# Nanobody design against a Cro/CI family transcriptional regulator

The starting design is a 126-residue nanobody (VHH) that has no well-defined position on its target, a Cro/CI family transcriptional regulator from a Gammaproteobacteria bacterium. All structures and outcomes here come from computer models, not from measurements.

Target sequence: MQGVPLKQLVAELGPAKVGKMLGVSHQGITKAVEAGRDIVITLLSDGKAKGVERSEFPKAKKKAAPD

Starting nanobody: DVQLVESGGGLVQAGGSLRVSCAASGRTSDVVVIGWFRQAPGKEREFVAAIIWGGRSTYYADSVKGRFTISRDSAKNTVYLQMNSLKPEDTAVYYCAALEVPDDEDDDDYEPPNYWGQGTQVTVSS

Co-folded model of the target and the binder:
């Protein structure tokens, strides 16, 4: 299994490009990074990118989560 | 459109090395990621390695870390996969794929296109 933390990918490509990779607005990407959401980006077998949010059970306390 | 052509496949003995190439042509200005995938007979296609086209980062499947290295030559629009310490389980058709993201901030439902090469056969004998 592979994964790139969303924050790292955004640092390299910017929120606009990452948003388009994932089908999410760049504002949505920026908010997710600022909230510290634990999202990992992977390449699927069809070559498309997908984000997976890692959640603990029970859910860990996260600072500045924008819910 | 982006065209991708793989080359460099062949037959190699276990423990050997081989380098495959993926040459990109056409309109490559919006390509963001180039990756290598492989498919062995009777198995599903799996990710091998990727490089961020405009960046510096490389990513590898766990099964190839430490043995394979992805790199690029931007002057030739070419991505290489150097495969060392090859094993019979590495036998597969190797494909490169490109993920393209145009510079358009207005599109909230965009699904980025991707492009695939024809594949190059790598056979590792023991």
């Amino acid at each position: 299994m592979q994964g790139v933390p969303l924050k790292q990918l955004v640092a390299e490509l910017g929120p606009a490009k990452v948003g388009k990779m994932l089908g999410v607005s760049h504002q949505g990407i920026t908010k997710a990074v600022e909230a510290g959401r634990d999202i990992v980006i992977t390449l699927l077998s069809d070559g498309k990118a997908k984000g997976v949010e890692r959640s603990e059970f029970p859910k860990a306390k996260k600072k500045a989560a924008p819910d | 459109d982006v065209q991708l052509v793989e080359s460099g496949g062949g037959l190699v003995q276990a423990g050997g090395s081989l380098r495959v190439s993926c040459a990109a042509s056409g309109r490559t200005s919006d390509v963001v990621v180039i990756g290598w995938f492989r498919q062995a007979p009777g198995k599903e296609r799996e990710f091998v390695a990727a490089i961020i086209w405009g960046g510096r980062s490389t990513y590898y499947a766990d099964s190839v870390k430490g043995r394979f290295t992805i790199s690029r030559d931007s002057a030739k629009n070419t991505v290489y996969l150097q495969m060392n310490s090859l094993k019979p389980e590495d036998t597969a058709v190797y494909y490169c794929a490109a993920l393209e993201v145009p510079d358009d901030e207005d599109d909230d439902d965009y699904e980025p296109p991707n492009y695939w090469g024809q594949g190059t056969q790598v056979t590792v004998s023991s």

Residues are numbered sequentially along each chain, not by an antibody scheme. Each mutant is built on and compared with the incumbent, the best design up to that point. All changes are in the nanobody.

## 1. Leu99Ile and Asp106Asn

This mutant moves the branch point of one CDR3 side chain and neutralizes another. With the incumbent unplaced, neither old residue has known contacts. The pair is predicted to be harmless but no help. The nanobody still finds no definite position, and the starting design stays.

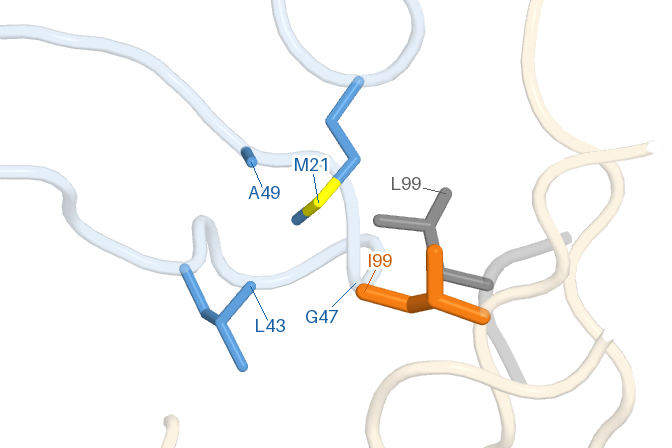
Leu99Ile near target Met21, Leu43, Gly47 and Ala49, with the old side chain gray, the new one orange and target residues blue. Only one of the repeated predictions is pictured each time, with dashes for its possible hydrogen bonds; the text follows the consensus of the predictions, so the two can differ.

## 2. Glu105Asp and Asp106Ser

Both changes shrink side chains in the acidic stretch of CDR3, where no partners can be assigned. The modelled interaction stays about the same. Trimming these residues and removing one charge leaves the placement uncertain.

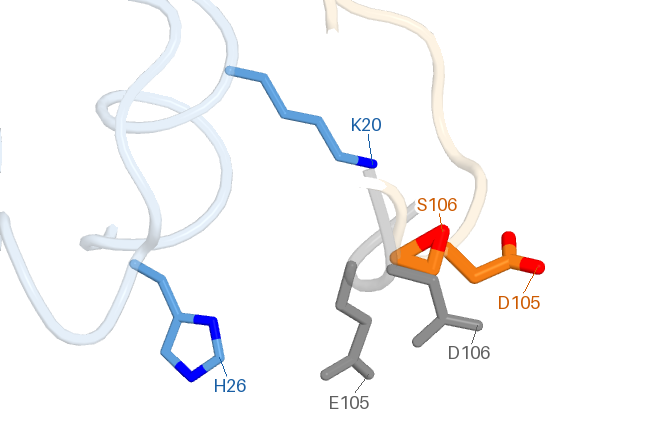
Glu105Asp and Asp106Ser with target Lys20 and His26.

## 3. Asp103Glu and Asp106Gly

In the same stretch, again without known contacts, one acid lengthens and another gives way to flexible glycine. Predicted binding hardly moves, and the pose remains unresolved. Position 106 has now taken three different replacements without a net effect.

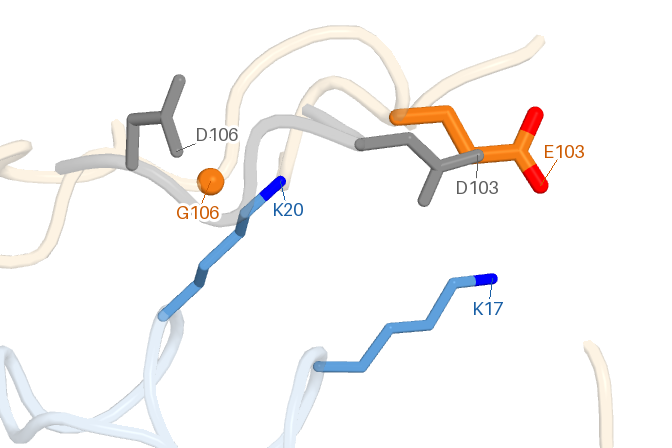
Asp103Glu and Asp106Gly with target Lys17 and Lys20.

## 4. Leu99Thr and Asp104Phe

One CDR3 residue becomes smaller and polar while another becomes aromatic; neither has an established partner. Together they are predicted to weaken binding. No dependable contacts exist to explain why, and the starting design remains the incumbent.

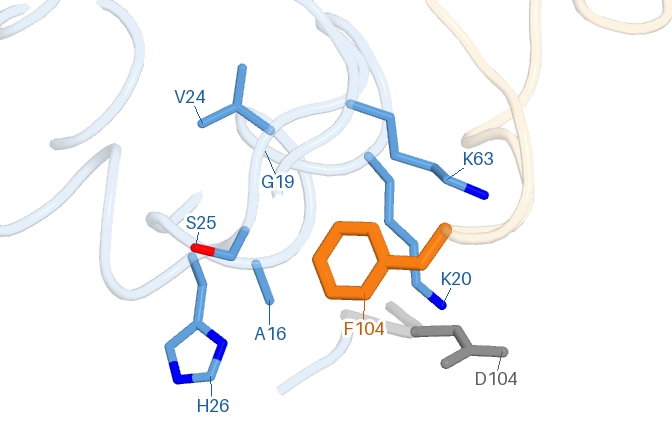
Asp104Phe with target residues including Lys20, Val24 and His26, the old binder laid onto the new pose.

## 5. Val32Ile and Ile52Leu

These conservative changes affect hydrophobic residues in CDR1 and CDR2 whose contacts are undetermined. They make little difference to predicted binding. Exchanging one aliphatic shape for another does not settle the nanobody on a site.

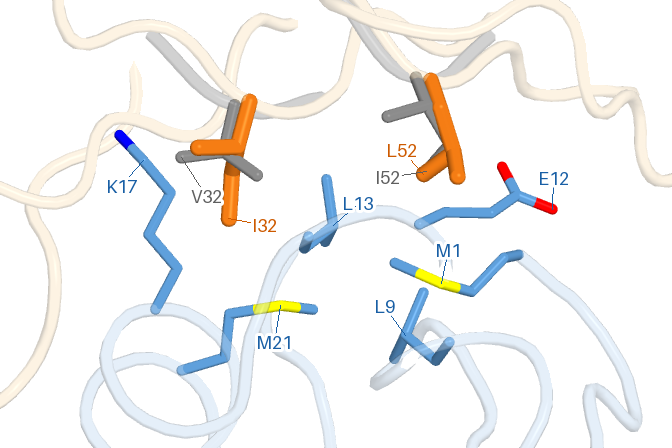
Ile52Leu and Val32Ile with target Leu9, Leu13, Lys17 and Met21.

## 6. Ile52Tyr and Tyr59Asn

CDR2 gains an aromatic ring at 52 and loses one at 59, neither old residue having a defined contact. The modelled interaction gets much stronger, and this mutant becomes the incumbent.

The nanobody now has a clear position. Tyr52 lies against target Val4, Leu9 and Met21, while Asn59 rests on target Gly3 and Val4 and hydrogen-bonds to Thr42. A broad ring plausibly covers that hydrophobic patch better than isoleucine, and a compact polar residue may fit better beside the target's N-terminal loop. This mutant alone cannot divide the credit.

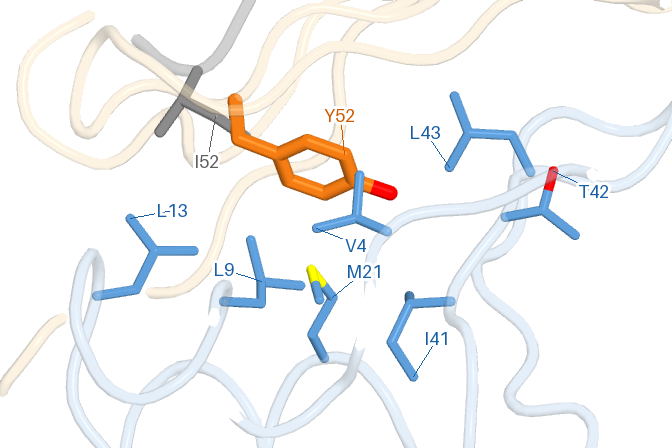
Ile52Tyr with target Val4, Leu9, Leu13, Met21 and Leu43.

## 7. Gly35Val, Gly55Val and Asp108Asn

In the incumbent, Gly35 of CDR1 grazes target Leu43, the backbone of Gly55 in CDR2 hydrogen-bonds to target Glu12, and Asp108 of CDR3 brushes target Gly23. The three changes are predicted to be very harmful and are dropped. The defined pose disappears. Valine may crowd the interface or restrict a backbone shape that glycine allows, but no single change can be blamed.

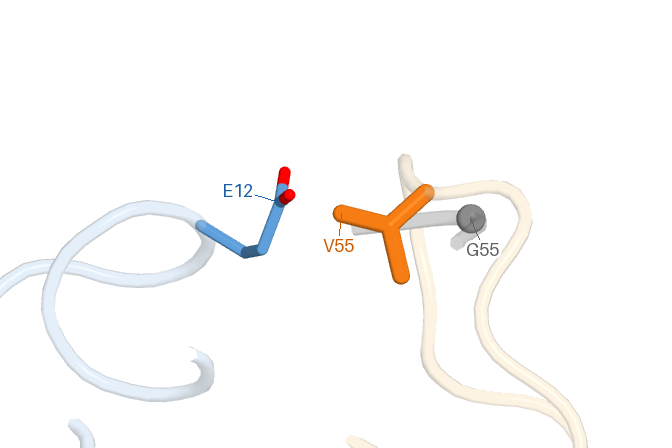
Gly55Val with target Glu12.

## 8. Pro102Gln and Pro113Ala

Two CDR3 prolines are replaced. Pro102 makes light contact with target Lys17 and Lys20, and Pro113 has no consistent partner. This is predicted to strengthen binding, so both changes are carried forward.

The backbone of Gln102 hydrogen-bonds to target Lys20, while Ala113 still makes no lasting contact. Nearby interactions shift too: nanobody Asn114 settles against target Gly47 but loses its bond to the Asp46 backbone, and nanobody Asn59 gains a bond to the target's Gly3 backbone. Removing the proline rings may let CDR3 adjust to the surface.

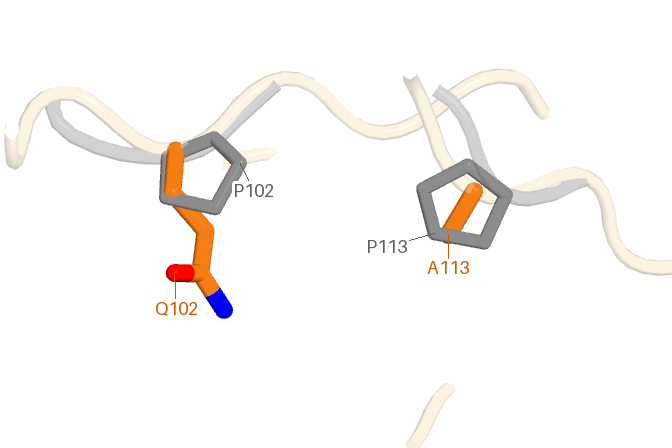
Pro102Gln and Pro113Ala, with no target residue close enough to be drawn.

## 9. Leu99Asp and Glu105Tyr

Leu99 sits loosely beside target Met21, Gly47 and Ala49, and Glu105 only just reaches target Lys20. Predicted binding weakens sharply, and the incumbent stands. The mutant has no reliable placement. Putting a carboxylate among nonpolar neighbors at 99 is a likely cost, though losing the acid near Lys20 could also contribute.

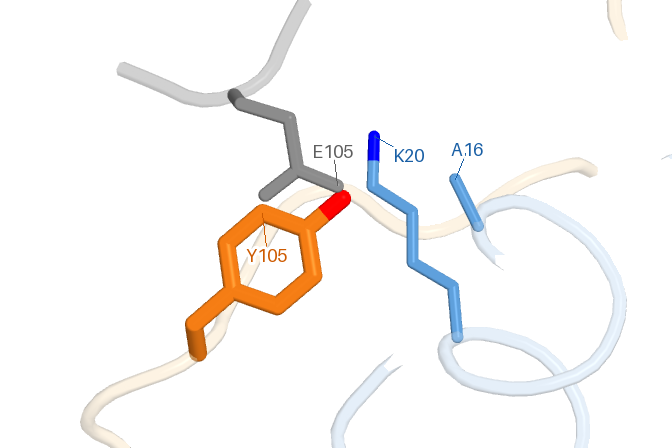
Glu105Tyr with target Ala16 and Lys20, the mutant laid onto the earlier design's pose.

## 10. Tyr52Ile and Gly55Ser

Position 52 reverts to isoleucine, and Gly55 gains a small polar side chain. In this incumbent, Tyr52 presses against target Val4 and Leu9, and Gly55 skims Glu12. The modelled interaction gets far weaker, so neither change is kept. The nanobody again loses its defined position. That fits an anchoring role for the ring, although serine at 55 may share the blame.

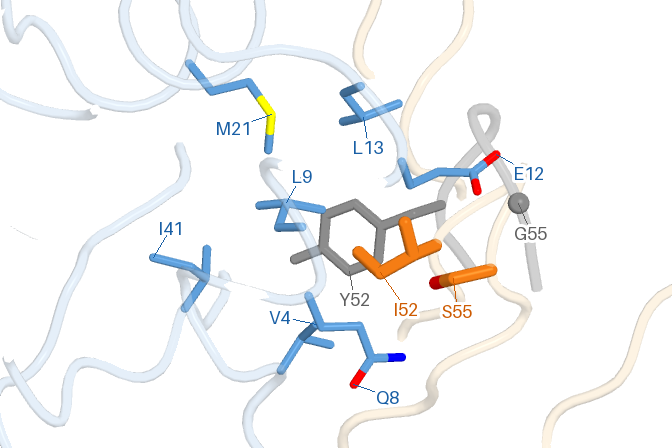
Tyr52Ile and Gly55Ser with target Val4, Leu9, Glu12 and Met21.

## 11. Asn59Asp, Leu99Ile and Asn114Thr

Asn59 contacts target Gly3 and hydrogen-bonds to its backbone and to Thr42. Leu99 is in marginal contact with target Met21, Gly47 and Ala49, and Asn114 rests on Gly47. The combination is predicted to be helpful and becomes the incumbent.

Asp59 gives up the Thr42 bond but keeps the one to Gly3 and lies along target Gln2, Gly3 and Val4. Ile99 fits against target Met21, Lys48 and Ala49, and Thr114 adds a hydrogen bond to the Gly47 backbone. Elsewhere, nanobody Val32 meets target Lys17, nanobody Phe47 meets target Gln2, and the nanobody's Gly54 backbone bonds to target Glu12. The gain probably reflects a closer fit at several points. Leu99Ile showed no benefit in mutant 1, but there was then no settled interface to refine.

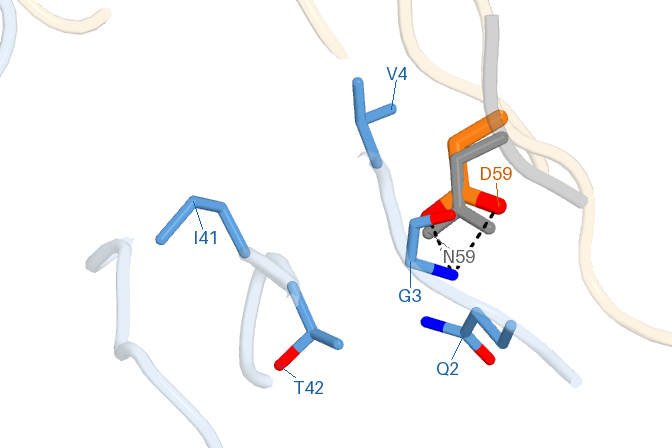
Asn59Asp with target Gln2, Gly3, Val4 and Thr42.

## 12. Tyr52Ile, Gly54Asn and Pro112Ala

Tyr52 spans target Val4, Leu9 and Met21, the Gly54 backbone bonds to target Glu12, and Pro112 of CDR3 leans on Met21. These changes are predicted to weaken binding greatly and are discarded.

Ile52 reaches target Leu9 and Leu13 but not Val4 or Met21, and Ala112 keeps only a glancing contact with Lys20 and Met21. Positions 54 and 55 both lose their bonds to Glu12, and nanobody Ala50 leaves target Leu43. Thinner coverage of the hydrophobic patch, especially Met21, is a plausible cause.

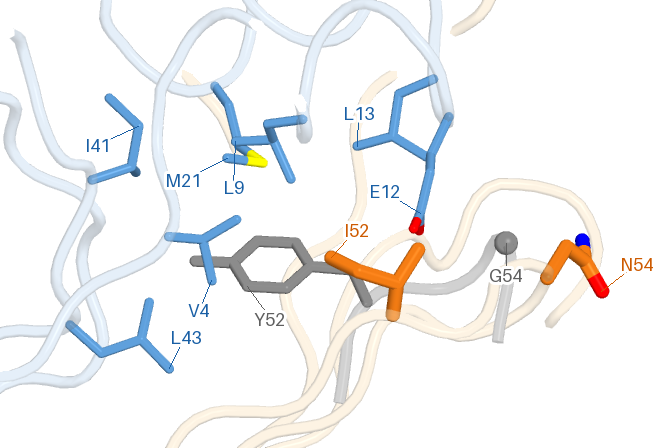
Tyr52Ile and Gly54Asn with target Val4, Leu9, Glu12, Leu13 and Met21.

## 13. Tyr52Arg and Tyr110Gln

Two tyrosines are replaced: Tyr52 on target Val4, Leu9 and Met21, and Tyr110 of CDR3, which brushes target Lys20 and Gly23. The pair is predicted to be severely harmful, leaving the incumbent in place. No clear pose survives. Arginine's charge is probably a poor match for the hydrophobic patch, though the effect of Gln110 cannot be separated out.

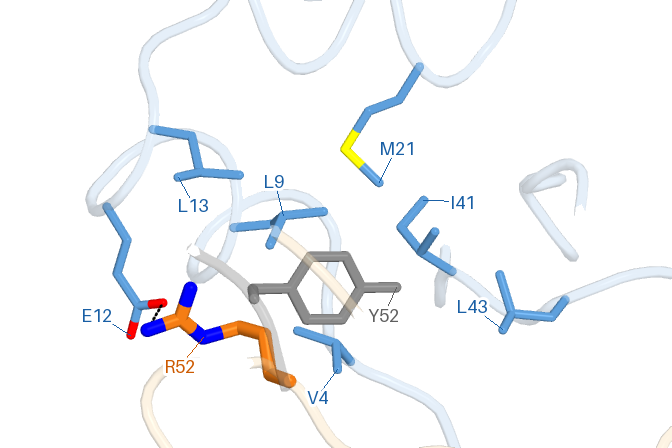
Tyr52Arg with target Val4, Leu9, Glu12 and Met21.

## 14. Trp53Leu, Asp59Asn and Asp106Asn

Trp53 of CDR2 lightly touches target Glu12 and Leu13. Asp59 runs along target Gln2 to Val4 and bonds to the Gly3 backbone, while Asp106 has no regular partner. Predicted binding is essentially unchanged, and the incumbent is retained.

Leu53 still grazes Leu13, Asn59 contacts Gly3 and Val4 and bonds to Thr42, and Asn106 stays clear of the target. The backbone bonds from nanobody Gly54 and Gly55 to Glu12 vanish, which suggests that they are dispensable. The bulk of Trp53 appears to add little.

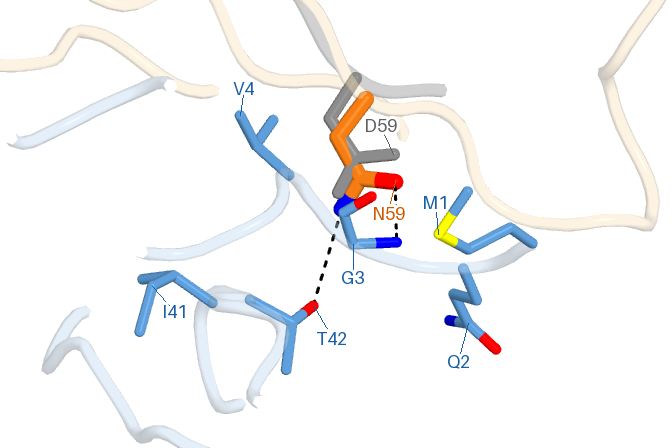
Asp59Asn with target Gln2, Gly3, Val4 and Thr42.

## 15. Asp59Asn and Thr114Tyr

Asp59 and Thr114 each rest on a target glycine, Gly3 and Gly47 respectively, and hydrogen-bond to its backbone. Replacing them is predicted to be harmless, though not enough to displace the incumbent.

Asn59 bonds to both Gly3 and Thr42. Tyr114 loses the backbone bond but lies across target Gly47 and Lys48, so extra packing may make up for it. Nanobody Gly54 and Gly55 again release Glu12 without a net penalty.

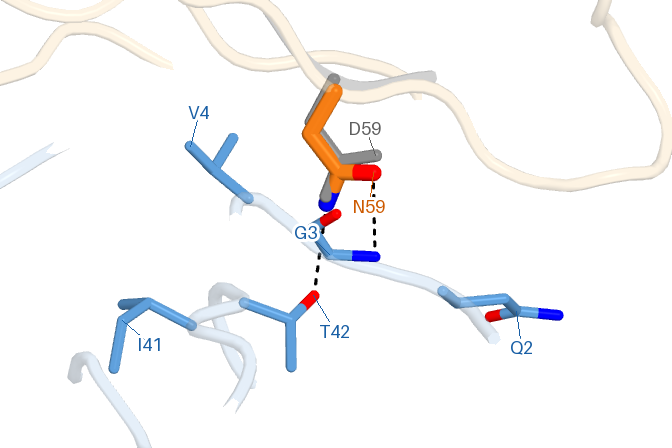
Asp59Asn with target Gly3, Val4, Ile41 and Thr42.

## 16. Asp59Ser and Asp104Asn

Two acids are neutralized: Asp59, which contacts target Gln2, Gly3 and Val4, and Asp104, which just reaches target Lys20. The modelled interaction gets weaker, and the mutant is set aside.

Ser59 touches only Gly3 and makes no hydrogen bond. Asn104 bonds to Lys20 through both backbone and side chain, while nanobody Gly54 and Arg56 lose backbone bonds to target Glu12. Since asparagine is tolerated at 59, serine's shorter reach is a likelier problem than its lack of charge. Removing the acid near Lys20 may also matter.

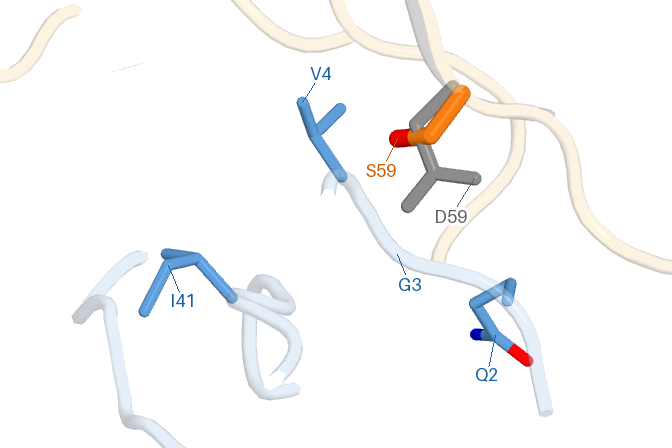
Asp59Ser with target Gln2, Gly3, Val4 and Ile41.

## 17. Val32Ile, Asp59Asn and Thr114Tyr

This adds a CDR1 change to those of mutant 15. Val32 sits against target Lys17 and Met21, while Asp59 and Thr114 bond to the backbones of target Gly3 and Gly47. The predicted effect is negligible, so the incumbent holds.

Ile32 keeps Met21 but loses Lys17, Asn59 bonds to Thr42, and Tyr114 again covers Gly47 and Lys48. The comparison with mutant 15 suggests that an extra methyl group at 32 neither helps nor hurts.

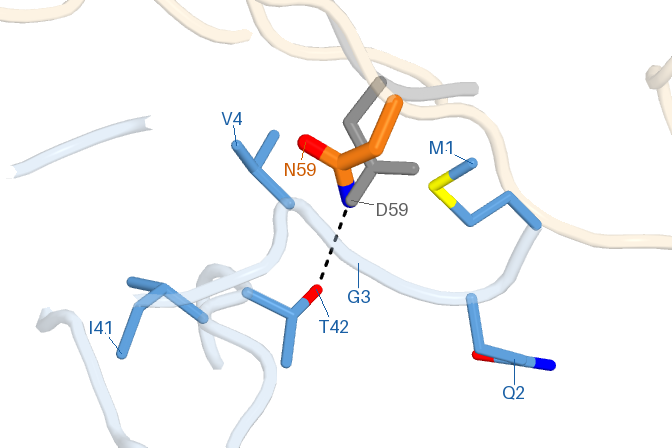
Asp59Asn with target Met1, Gln2, Gly3, Val4 and Thr42.

## 18. Tyr52Asn and Gly55Glu

Tyr52 covers target Val4, Leu9 and Met21, and the Gly55 backbone bonds to target Glu12. These changes are predicted to weaken binding drastically and are not adopted.

Asn52 hydrogen-bonds to Glu12 instead of covering the patch, and Glu55 lies against that same acid. Nanobody Val32 and Ala50 also lose target Lys17 and Leu43, respectively. Lost hydrophobic packing and repulsion between like charges could both contribute.

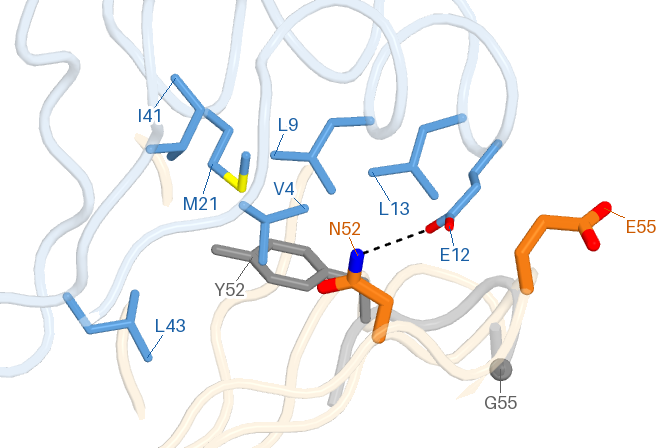
Tyr52Asn and Gly55Glu with target Val4, Leu9, Glu12 and Met21.

## What this target wants from a binder

The best design is mutant 11, carrying Ile52Tyr, Tyr59Asp, Leu99Ile, Pro102Gln, Pro113Ala and Asn114Thr. It is predicted to bind far more strongly than the starting design, although confidence in its modelled interface is only moderate.

Final nanobody: DVQLVESGGGLVQAGGSLRVSCAASGRTSDVVVIGWFRQAPGKEREFVAAIYWGGRSTDYADSVKGRFTISRDSAKNTVYLQMNSLKPEDTAVYYCAAIEVQDDEDDDDYEPATYWGQGTQVTVSS

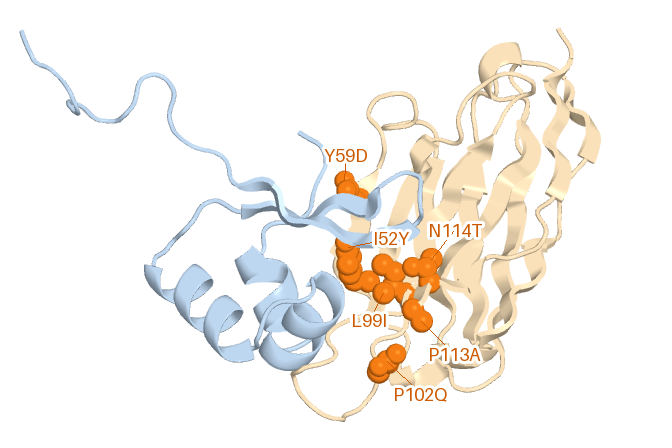
The final complex, with the target pale blue, the binder pale orange and side chains that differ from the start shown as orange spheres.

Above all, the predictions favor tyrosine at nanobody position 52, covering target Val4, Leu9 and Met21. Every mutant that removes it fares far worse, though each carries other changes. Nonpolar side chains at nanobody positions 32, 99, 101 and 112 also gather around Met21, while Val33, Phe37, Phe47 and Ala50 surround target Leu43. Framework residues extend the interface, with nanobody Arg45 bonding to the target's Ser45 backbone and Trp116 lying on target Asp46 and Gly47.

Around this core, the models favor aspartate or asparagine at 59 beside the target's N-terminal loop, and accept threonine or tyrosine at 114 against target Gly47. They also prefer CDR3 without its prolines at 102 and 113, a benefit seen only as a pair. Nanobody residues 54 to 57 hydrogen-bond to target Glu12, and Ser57 also bonds to Gln8. The bonds from 54 and 55 can be spared, but the glycines are safest kept, since every mutant replacing one is predicted to be much weaker. Positions 53 and 106 appear more forgiving.

The predictions argue against aliphatic, small polar or charged replacements for Tyr52, polar or charged residues at 99, serine at 59 and an acid facing target Glu12. Each warning rests on combined changes, but together they suggest that a new hydrogen bond is poor compensation for uncovering the hydrophobic patch.